The binder covers a patch of helices and loops on the HTH-type transcriptional regulator Xre from Pseudomonadota, a surface where acidic and basic side chains lie among glutamines and small hydrophobic residues. The binder is a nanobody of 119 residues, numbered sequentially along its chain rather than by an antibody scheme. All structures and outcomes here are computed, not measured.

Target sequence: MPRKTDIQAIFQHRLKAARERKSLSQKQLGIQAGMDPFVASTRINRYELGVHQPDLATVQRLADVLEVPTAYLFAGDERLARVILAFDQLSATEKDLLLKKLEAR

Starting binder, the first running best: EVQLVESGGGVVQPGGSLRLSCAASGFTFSTKGMSWVRQAPGKGPEWVSRISRSGLYTYYADSVKGRFTISRDNSKNTLYLQMNSLRPEDTALYYCARWRGGKPPDISSSQGTLVTVSS

Predicted structure:
């Protein structure tokens, strides 16, 4: 069997969770990410099961459709994943203030 | 408070062009995909176009493909719809809305901008 890493398991989990939050089927997500309608469902399902790994360009397209930062899809720590999503929603000013506070330690 | 304010509608002859704008405030515009929806007199809402949050992916209803172009400027929090080769059946009130994935768009709180295509 192909070796499965923690990063691959993280991606599977985050991809499925983000898709479900957007109320998208596997077929809908694949089509929105530019996949051929005849294969879209199968490709997304194989990514979520860890049978195939998407290339980086495909990961970027998926993140864009799911409206999450690409980094979120690879965040193993749950608190880090939550911070990534929250940070993404902040204004430029709010991001700068938060960074200043965190980095001043 | 989320606000979406449409503008650029008007009266135009068949074959003419219009450019609609949608000014967004009250949310982080650059993190959300956006849609145009139209409603003709006496009809239900009809999806027209969608653009991903990055602007890299665009989608169109068959009835407008090749004639309409959706775009966005995330630095100005503004969504656009360039409408060319307008036809009488394009006459409608045009709304912008945040894309909600598999959920229908919410246009209940905005006024839209009226496009009338007639001789």
């Amino acid at each position: 069997m192909p070796r499965k890493t923690d990063i691959q398991a993280i991606f599977q989990h985050r991809l499925k969770a983000a898709r479900e939050r957007k109320s998208l089927s596997q077929k809908q997500l694949g089509i929105q990410a530019g996949m051929d309608p005849f294969v879209a469902s199968t490709r997304i399902n194989r990514y979520e099961l860890g049978v195939h790994q998407p290339d980086l360009a495909t990961v970027q397209r998926l993140a864009d459709v799911l409206e999450v930062p690409t980094a979120y899809l690879f965040a193993g720590d749950e608190r880090l994943a939550r911070v990534i999503l929250a940070f993404d929603q902040l204004s430029a000013t709010e991001k700068d203030l938060l960074l200043k506070k965190l980095e001043a330690r | 408070e989320v606000q979406l304010v449409e503008s650029g509608g008007g009266v135009v002859q068949p074959g003419g062009s219009l450019r609609l704008s949608c000014a967004a405030s009250g949310f982080t515009f650059s993190t959300k995909g956006m849609s145009w929806v139209r409603q003709a007199p006496g009809k239900g809402p009809e999806w027209v176009s969608r653009i991903s949050r990055s602007g890299l992916y665009t989608y169109y209803a068959d009835s407008v493909k090749g004639r309409f172009t959706i775009s966005r400027d995330n630095s100005k929090n503004t969504l656009y719809l360039q409408m060319n080769s307008l036809r009488p059946e394009d006459t409608a009130l045009y709304y912008c809305a945040r894309w909600r994935g598999g959920k229908p768009p919410d246009i209940s709180s905005s006024q839209g901008t009226l496009v009338t295509v007639s001789s």

## Design 1

Binder K32 only grazes target E67 and Q89. What verdict would you give K32->I for binding the target?

Result: Neutral; predicted binding is flat. I32 just brushes target E67, so this side chain probably contributes little in either form. K32 stays.

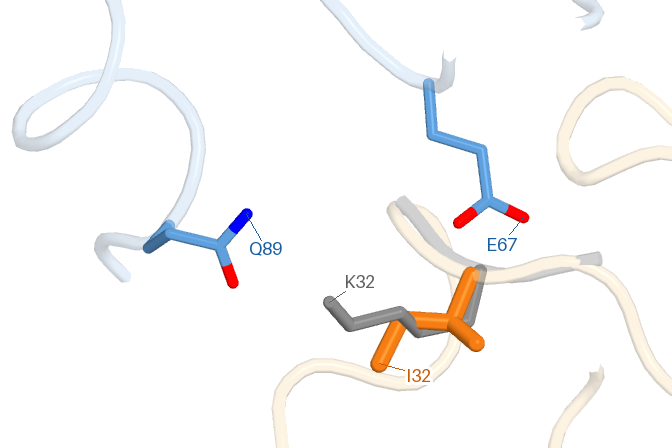
K32->I near target E67 and Q89, with the old side chain gray, the new one orange and target residues blue. Only one of the repeated predictions is pictured each time, with dashes for its possible hydrogen bonds; only those that persist from model to model count as bonds in the text.

## Design 2

Binder S52 hydrogen-bonds to target D64. What's the binding verdict on S52->E?

Result: Indifferent: no real change is predicted. E52 rests against target D64 and V65 but brings its negative charge close to that of D64. The added packing may offset the repulsion and the lost hydrogen bond. S52 stays.

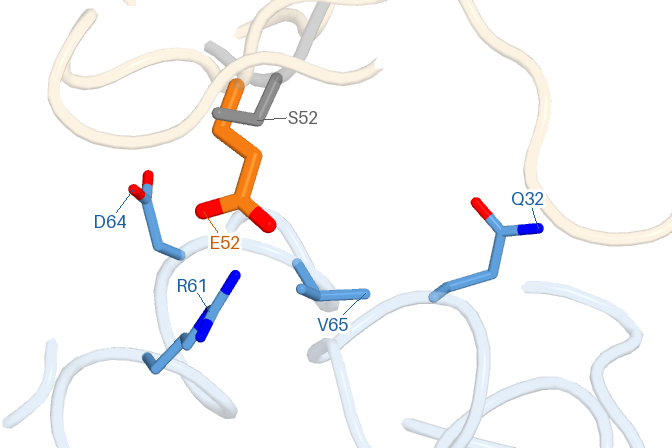
S52->E with target Q32, R61, D64 and V65.

## Design 3

Binder G102 shares a backbone-to-backbone hydrogen bond with target K22. Does G102->P render the binder less effective?

Result: Yes, far less effective in the prediction, and the mutation is dropped. The binder can no longer be placed reliably. Proline lacks an amide hydrogen and restricts the backbone, either of which could disrupt the bond that glycine makes.

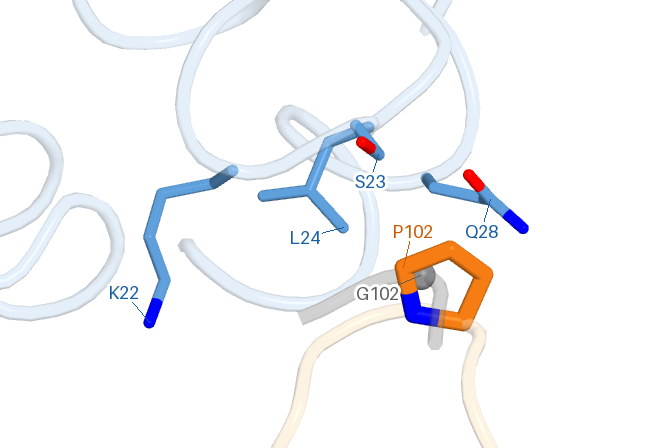
G102->P with target K22, S23, L24 and Q28.

## Design 4

Binder T28 hydrogen-bonds to the backbone of target Q89. Is T28->R better, worse, or the same as the running best?

Result: About the same in predicted binding. R28 keeps that bond, touches target S91 and forms a salt bridge with target E94. These additions may only repay the cost of immobilizing a long, hydrated side chain. T28 stays.

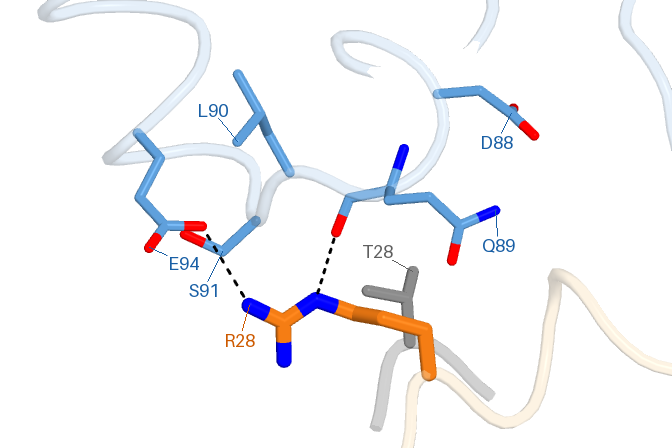
T28->R with target Q89, S91 and E94.

## Design 5

Binder Y57 lies against target R61 and D64. What verdict would you give Y57->V?

Result: Favorable; predicted binding goes up. V57 nestles among target A33, R61 and V65, and neighboring binder L56 gains contact with target Q60 and R61, although binder Y59 loses its hold on target Q32. A compact hydrophobic side chain seems to fit this largely nonpolar spot better than a ring. V57 is carried forward in the new running best.

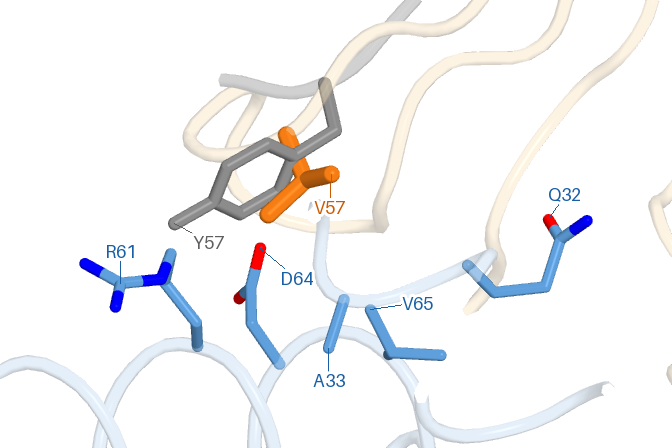
Y57->V with target A33, R61, D64 and V65.

## Design 6

Binder S52 now sits against target D64 as well as hydrogen-bonding to it. What's the binding verdict on S52->T?

Result: Unfavorable: weaker binding is predicted. T52 keeps both interactions and reaches target V65, but binder R53 loses contact with target V68, and binder L56 with target D64. A branch so near the backbone may nudge the loop out of position. S52 stays.

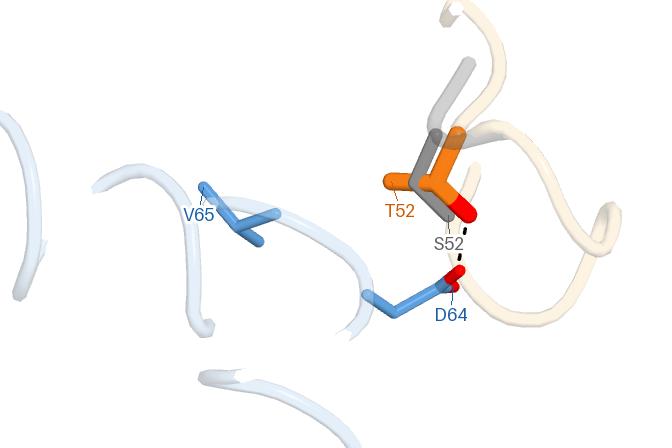
S52->T with target D64 and V65.

## Design 7

The backbone of binder G33 hydrogen-bonds to target E67. Does G33->N make the binder less effective?

Result: Yes, it is predicted to be less effective. N33 retains that bond and adds others to the backbone of target D64 and V65. However, binder R50 loses its bond to target Q32, and binder R53 and L56 each lose some packing. Making room for a side chain here may cost more than its bonds return. G33 stays.

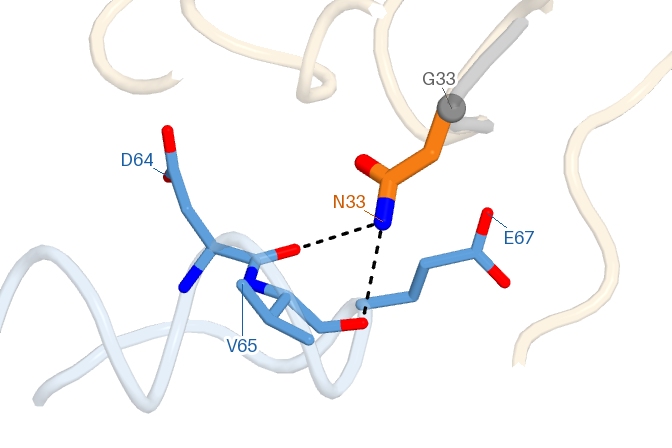
G33->N with target D64, V65 and E67.

## Design 8

Binder W99 leans on target L24, Q32 and V65. Is W99->Y better, worse, or the same as the running best?

Result: Better, as modelled. Y99 lies against target Q32, V65 and E67 and hydrogen-bonds to Q32, which gives up its bond to binder R50. Tyrosine probably suits this partly polar surface by pairing an aromatic ring with a hydroxyl. Y99 joins V57 in the running best.

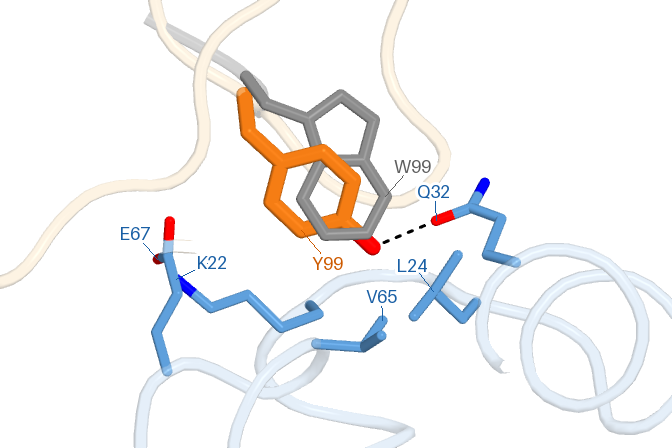
W99->Y with target L24, Q32, V65 and E67.

## Design 9

Binder S54 hydrogen-bonds to target D64 through both backbone and side chain. What verdict would you give S54->R?

Result: Neutral; computed binding is flat. R54 preserves the backbone bond and forms a salt bridge with target D64, while binder R53 loses its bond to the backbone of target E67 and its packing against target V68. Gains and losses appear to cancel. The running best is unchanged.

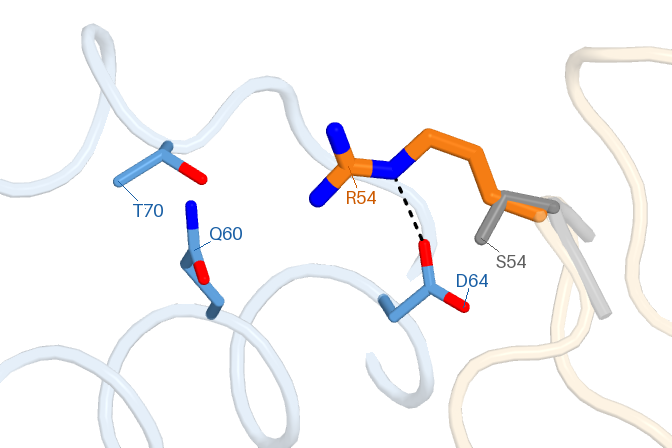
S54->R with target Q60, D64 and T70.

## Design 10

Binder R50 touches target Q32, binder S54 hydrogen-bonds to target D64, and binder G55 skims that same aspartate. What's the binding verdict on R50->E/S54->E/G55->R?

Result: Unfavorable: much weaker binding is predicted, with no dependable arrangement of the complex. Repulsion between binder E54 and target D64 is plausible, but the effects of the mutations cannot be separated. None is kept.

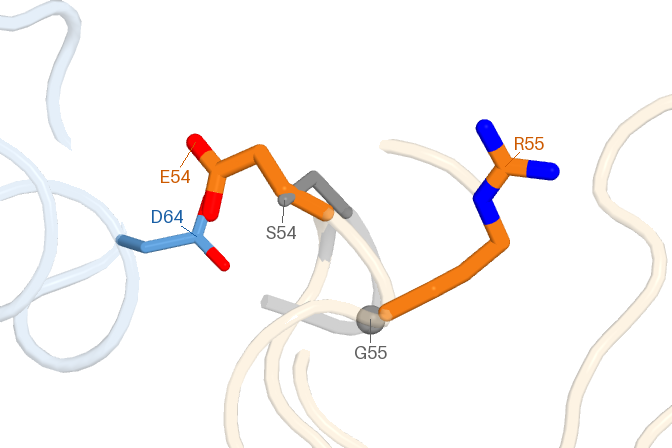
S54->E/G55->R near target D64, with the variant laid onto the earlier design's pose.

## Design 11

Binder L56 spans target Q60, R61 and D64. Does L56->Y render the binder less effective?

Result: Yes, less effective by prediction. Y56 retains only the contact with target R61, and binder S52 loses touch with target V65. A flat, rigid ring probably follows this helix less closely than leucine does. L56 stays.

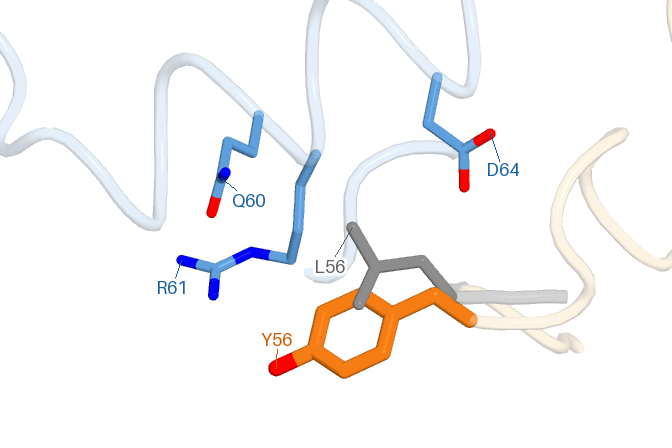
L56->Y with target Q60, R61 and D64.

## Design 12

Binder S52 and S54 hydrogen-bond to target D64, and binder Y99 to target Q32. Is S52->T/S54->R/Y99->W better, worse, or the same as the running best?

Result: Far worse in predicted binding. T52 and the R54 backbone still bond to target D64, but R54 makes no salt bridge, and W99 lacks tyrosine's bond to target Q32. Binder R53 and V57 also lose contacts. Designs 6 and 8 suggest that T52 and W99 both carry a cost, though their shares here are unknown. The set is dropped.

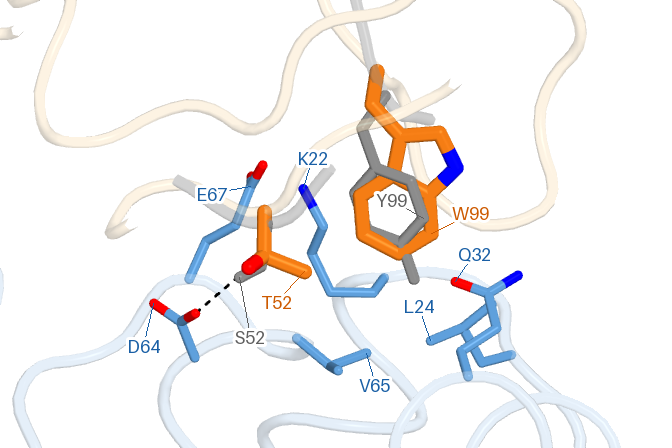
S52->T/Y99->W with target L24, Q32, D64, V65 and E67.

## Design 13

Binder G55 makes only glancing contact with target D64. What verdict would you give G55->S?

Result: Neutral; predicted binding holds level. S55 is likewise at the fringe of target D64, and the backbone of binder L56 gains a hydrogen bond to that residue. There seems to be room for a small side chain, but little for it to do. G55 stays.

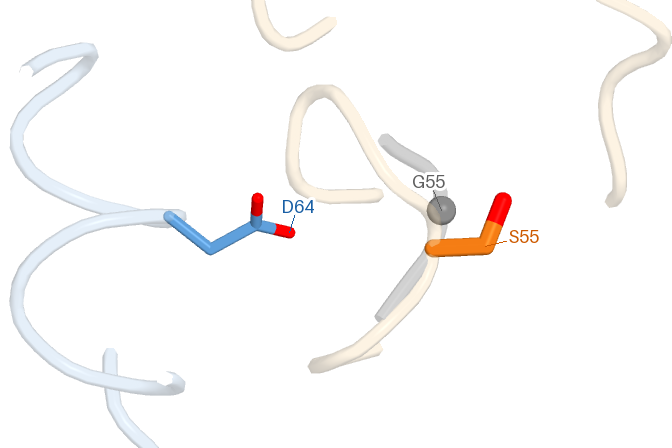
G55->S beside target D64.

## Design 14

Binder R53 lies along target E67 and V68, hydrogen-bonds to the E67 backbone and forms a salt bridge with target D88. What's the binding verdict on R53->K?

Result: Unfavorable: far weaker binding is expected. K53 hardly reaches target D64, E67 and V68, and the salt bridge is gone. Positive charge alone appears insufficient, probably because lysine lacks arginine's reach and its flat, hydrogen-bonding guanidinium group. R53 stays.

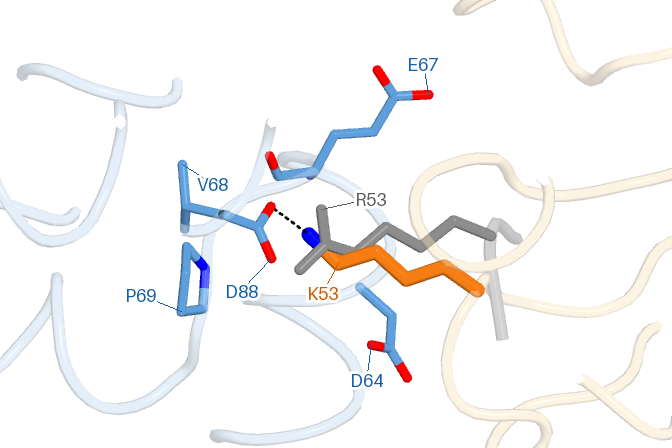
R53->K with target D64, E67, V68 and D88.

## Design 15

Binder S52 is tucked against target D64 and V65, with a hydrogen bond to D64. Does S52->Y make the binder less effective?

Result: Yes, far less effective as modelled, and no trustworthy bound position emerges. The ring is probably too bulky. Alongside the tolerated glutamate and the unfavorable threonine in earlier designs, this suggests a site that can accommodate a flexible chain but resists branching or rigid bulk. S52 stays.

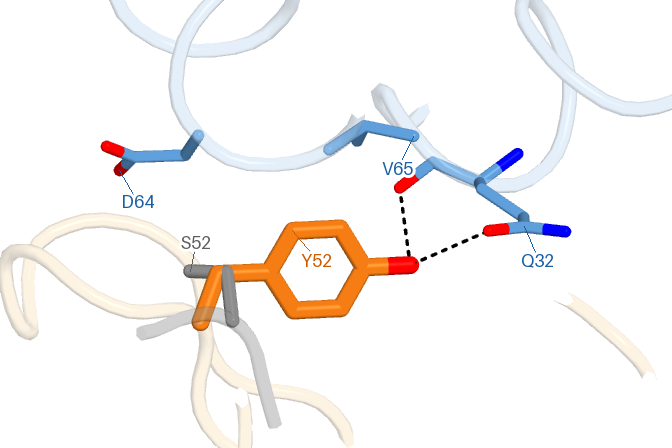
S52->Y with target Q32, D64 and V65.

## Design 16

Binder R53 bridges to target D88, binder V57 sits among target A33, R61 and V65, and binder Y99 bonds to target Q32. How does R53->Y/V57->F/Y99->W compare with the running best?

Result: Far worse in the prediction, which leaves the binder's placement uncertain. Losing the salt bridge, returning a ring to position 57 and removing the hydroxyl at 99 could each contribute, but none can be singled out. The set is dropped.

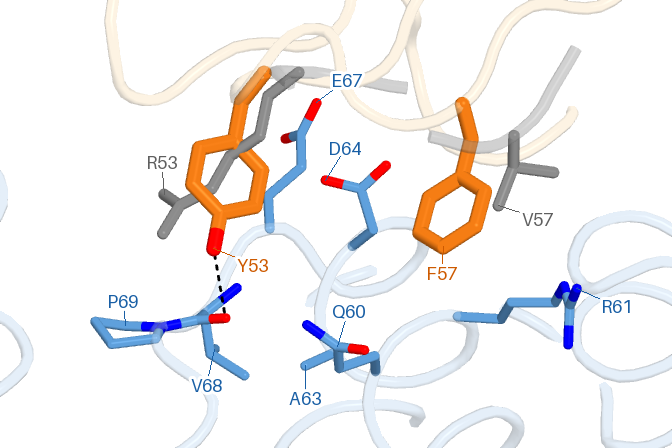
R53->Y/V57->F with target R61, D64, E67 and V68.

## Design 17

Binder R53 runs past target E67 and V68 and pairs its charge with target D88. What verdict would you give R53->I?

Result: Unfavorable; predicted binding falls sharply, and the complex is too uncertain to read contacts from. Isoleucine is short, branched and nonpolar, so it presumably replaces neither the reach nor the polar bonds of arginine. R53 stays.

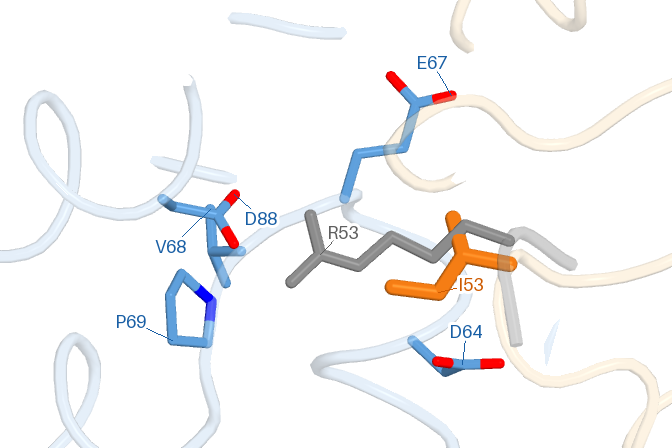
R53->I with target E67, V68 and D88, the variant laid onto the earlier design's pose.

## Design 18

Binder T28 now only brushes target Q89, binder R50 rests on target Q32, and binder S54 hydrogen-bonds to target D64. What's the binding verdict on T28->N/R50->N/S54->R?

Result: Favorable: stronger binding is predicted. N28 hydrogen-bonds to the backbone of target Q89. N50 largely withdraws from target Q32, which binder Y59 now contacts, and R54 forms a salt bridge with target D64. S54->R alone is neutral in design 9, so the gain presumably needs at least one of the other mutations, but neither is tested alone. All three enter the running best.

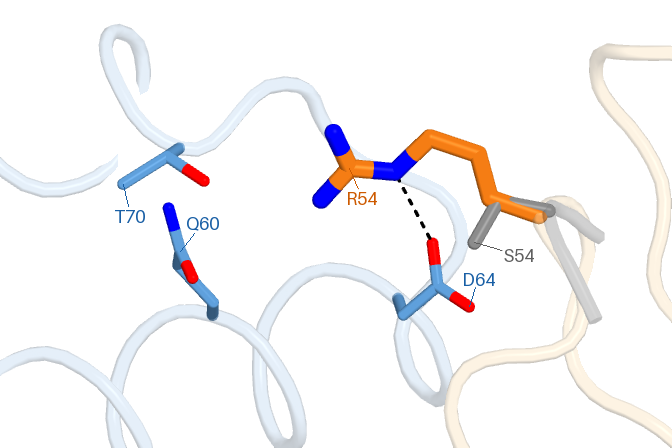
S54->R with target Q60, D64 and T70.

## Design 19

Binder V57 fits against target A33, R61 and V65. Does V57->L render the binder less effective?

Result: Yes, it is predicted to be far less effective. L57 still meets target A33 and R61 but misses V65. Binder S52 also loses target V65, and binder R53 loses its packing and hydrogen bond with target V68. The longer side chain may prop this part of the binder away from the target. V57 stays.

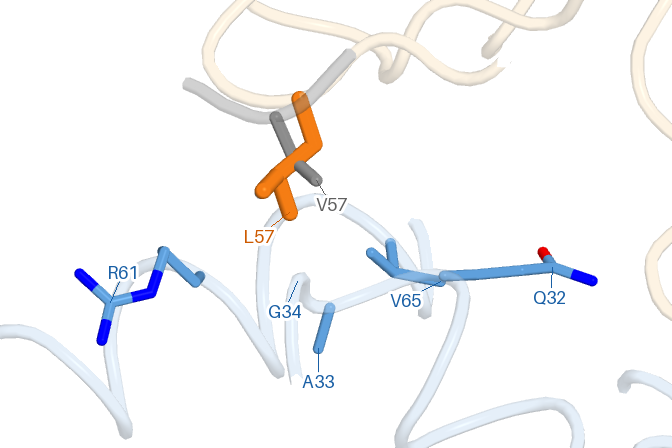
V57->L with target A33, R61 and V65.

## The overall best

Design 18 is the overall best. It carries T28->N/R50->N/S54->R/Y57->V/W99->Y, has a confidently modelled interface and is predicted to bind far better than the start.

Final sequence: EVQLVESGGGVVQPGGSLRLSCAASGFNFSTKGMSWVRQAPGKGPEWVSNISRRGLVTYYADSVKGRFTISRDNSKNTLYLQMNSLRPEDTALYYCARYRGGKPPDISSSQGTLVTVSS

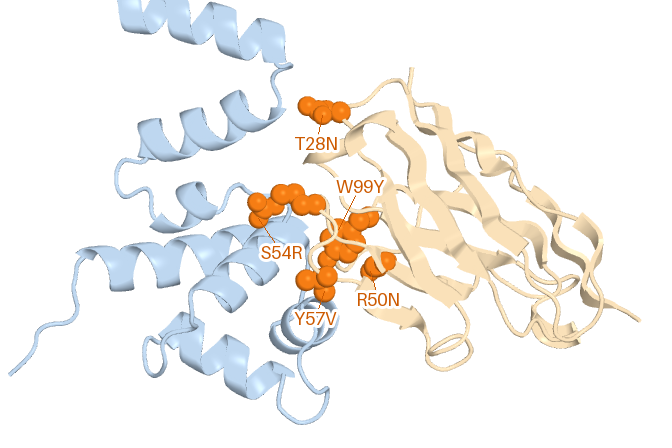
The whole final complex, with the target pale blue, the binder pale orange and the side chains that differ from the start as orange spheres.

## What does this target want from a binder?

The predictions favor arginine at binder position 53, lying along target E67 and V68 and pairing with target D88. Around target D64 they favor a small hydrogen-bonding serine at binder position 52, a backbone bond from 54, where serine and arginine both serve, and leucine at 56. Compact valine at binder position 57 suits target A33, R61 and V65, while tyrosine at 99 offers target Q32 both packing and a hydrogen bond.

They also favor keeping binder G33 and G102, whose backbones bond to target E67 and K22 respectively. Binder N28 and N50 are supported only as a set with R54, and the mutations tried alone at binder positions 28, 32 and 55 make little difference.

In the binder, the predictions argue against lysine or isoleucine at 53, threonine or tyrosine at 52, tyrosine at 56, leucine or tyrosine at 57, asparagine at 33 and proline at 102. Across this surface, they appear to favor side chains that fit closely over those that merely add bulk or contacts.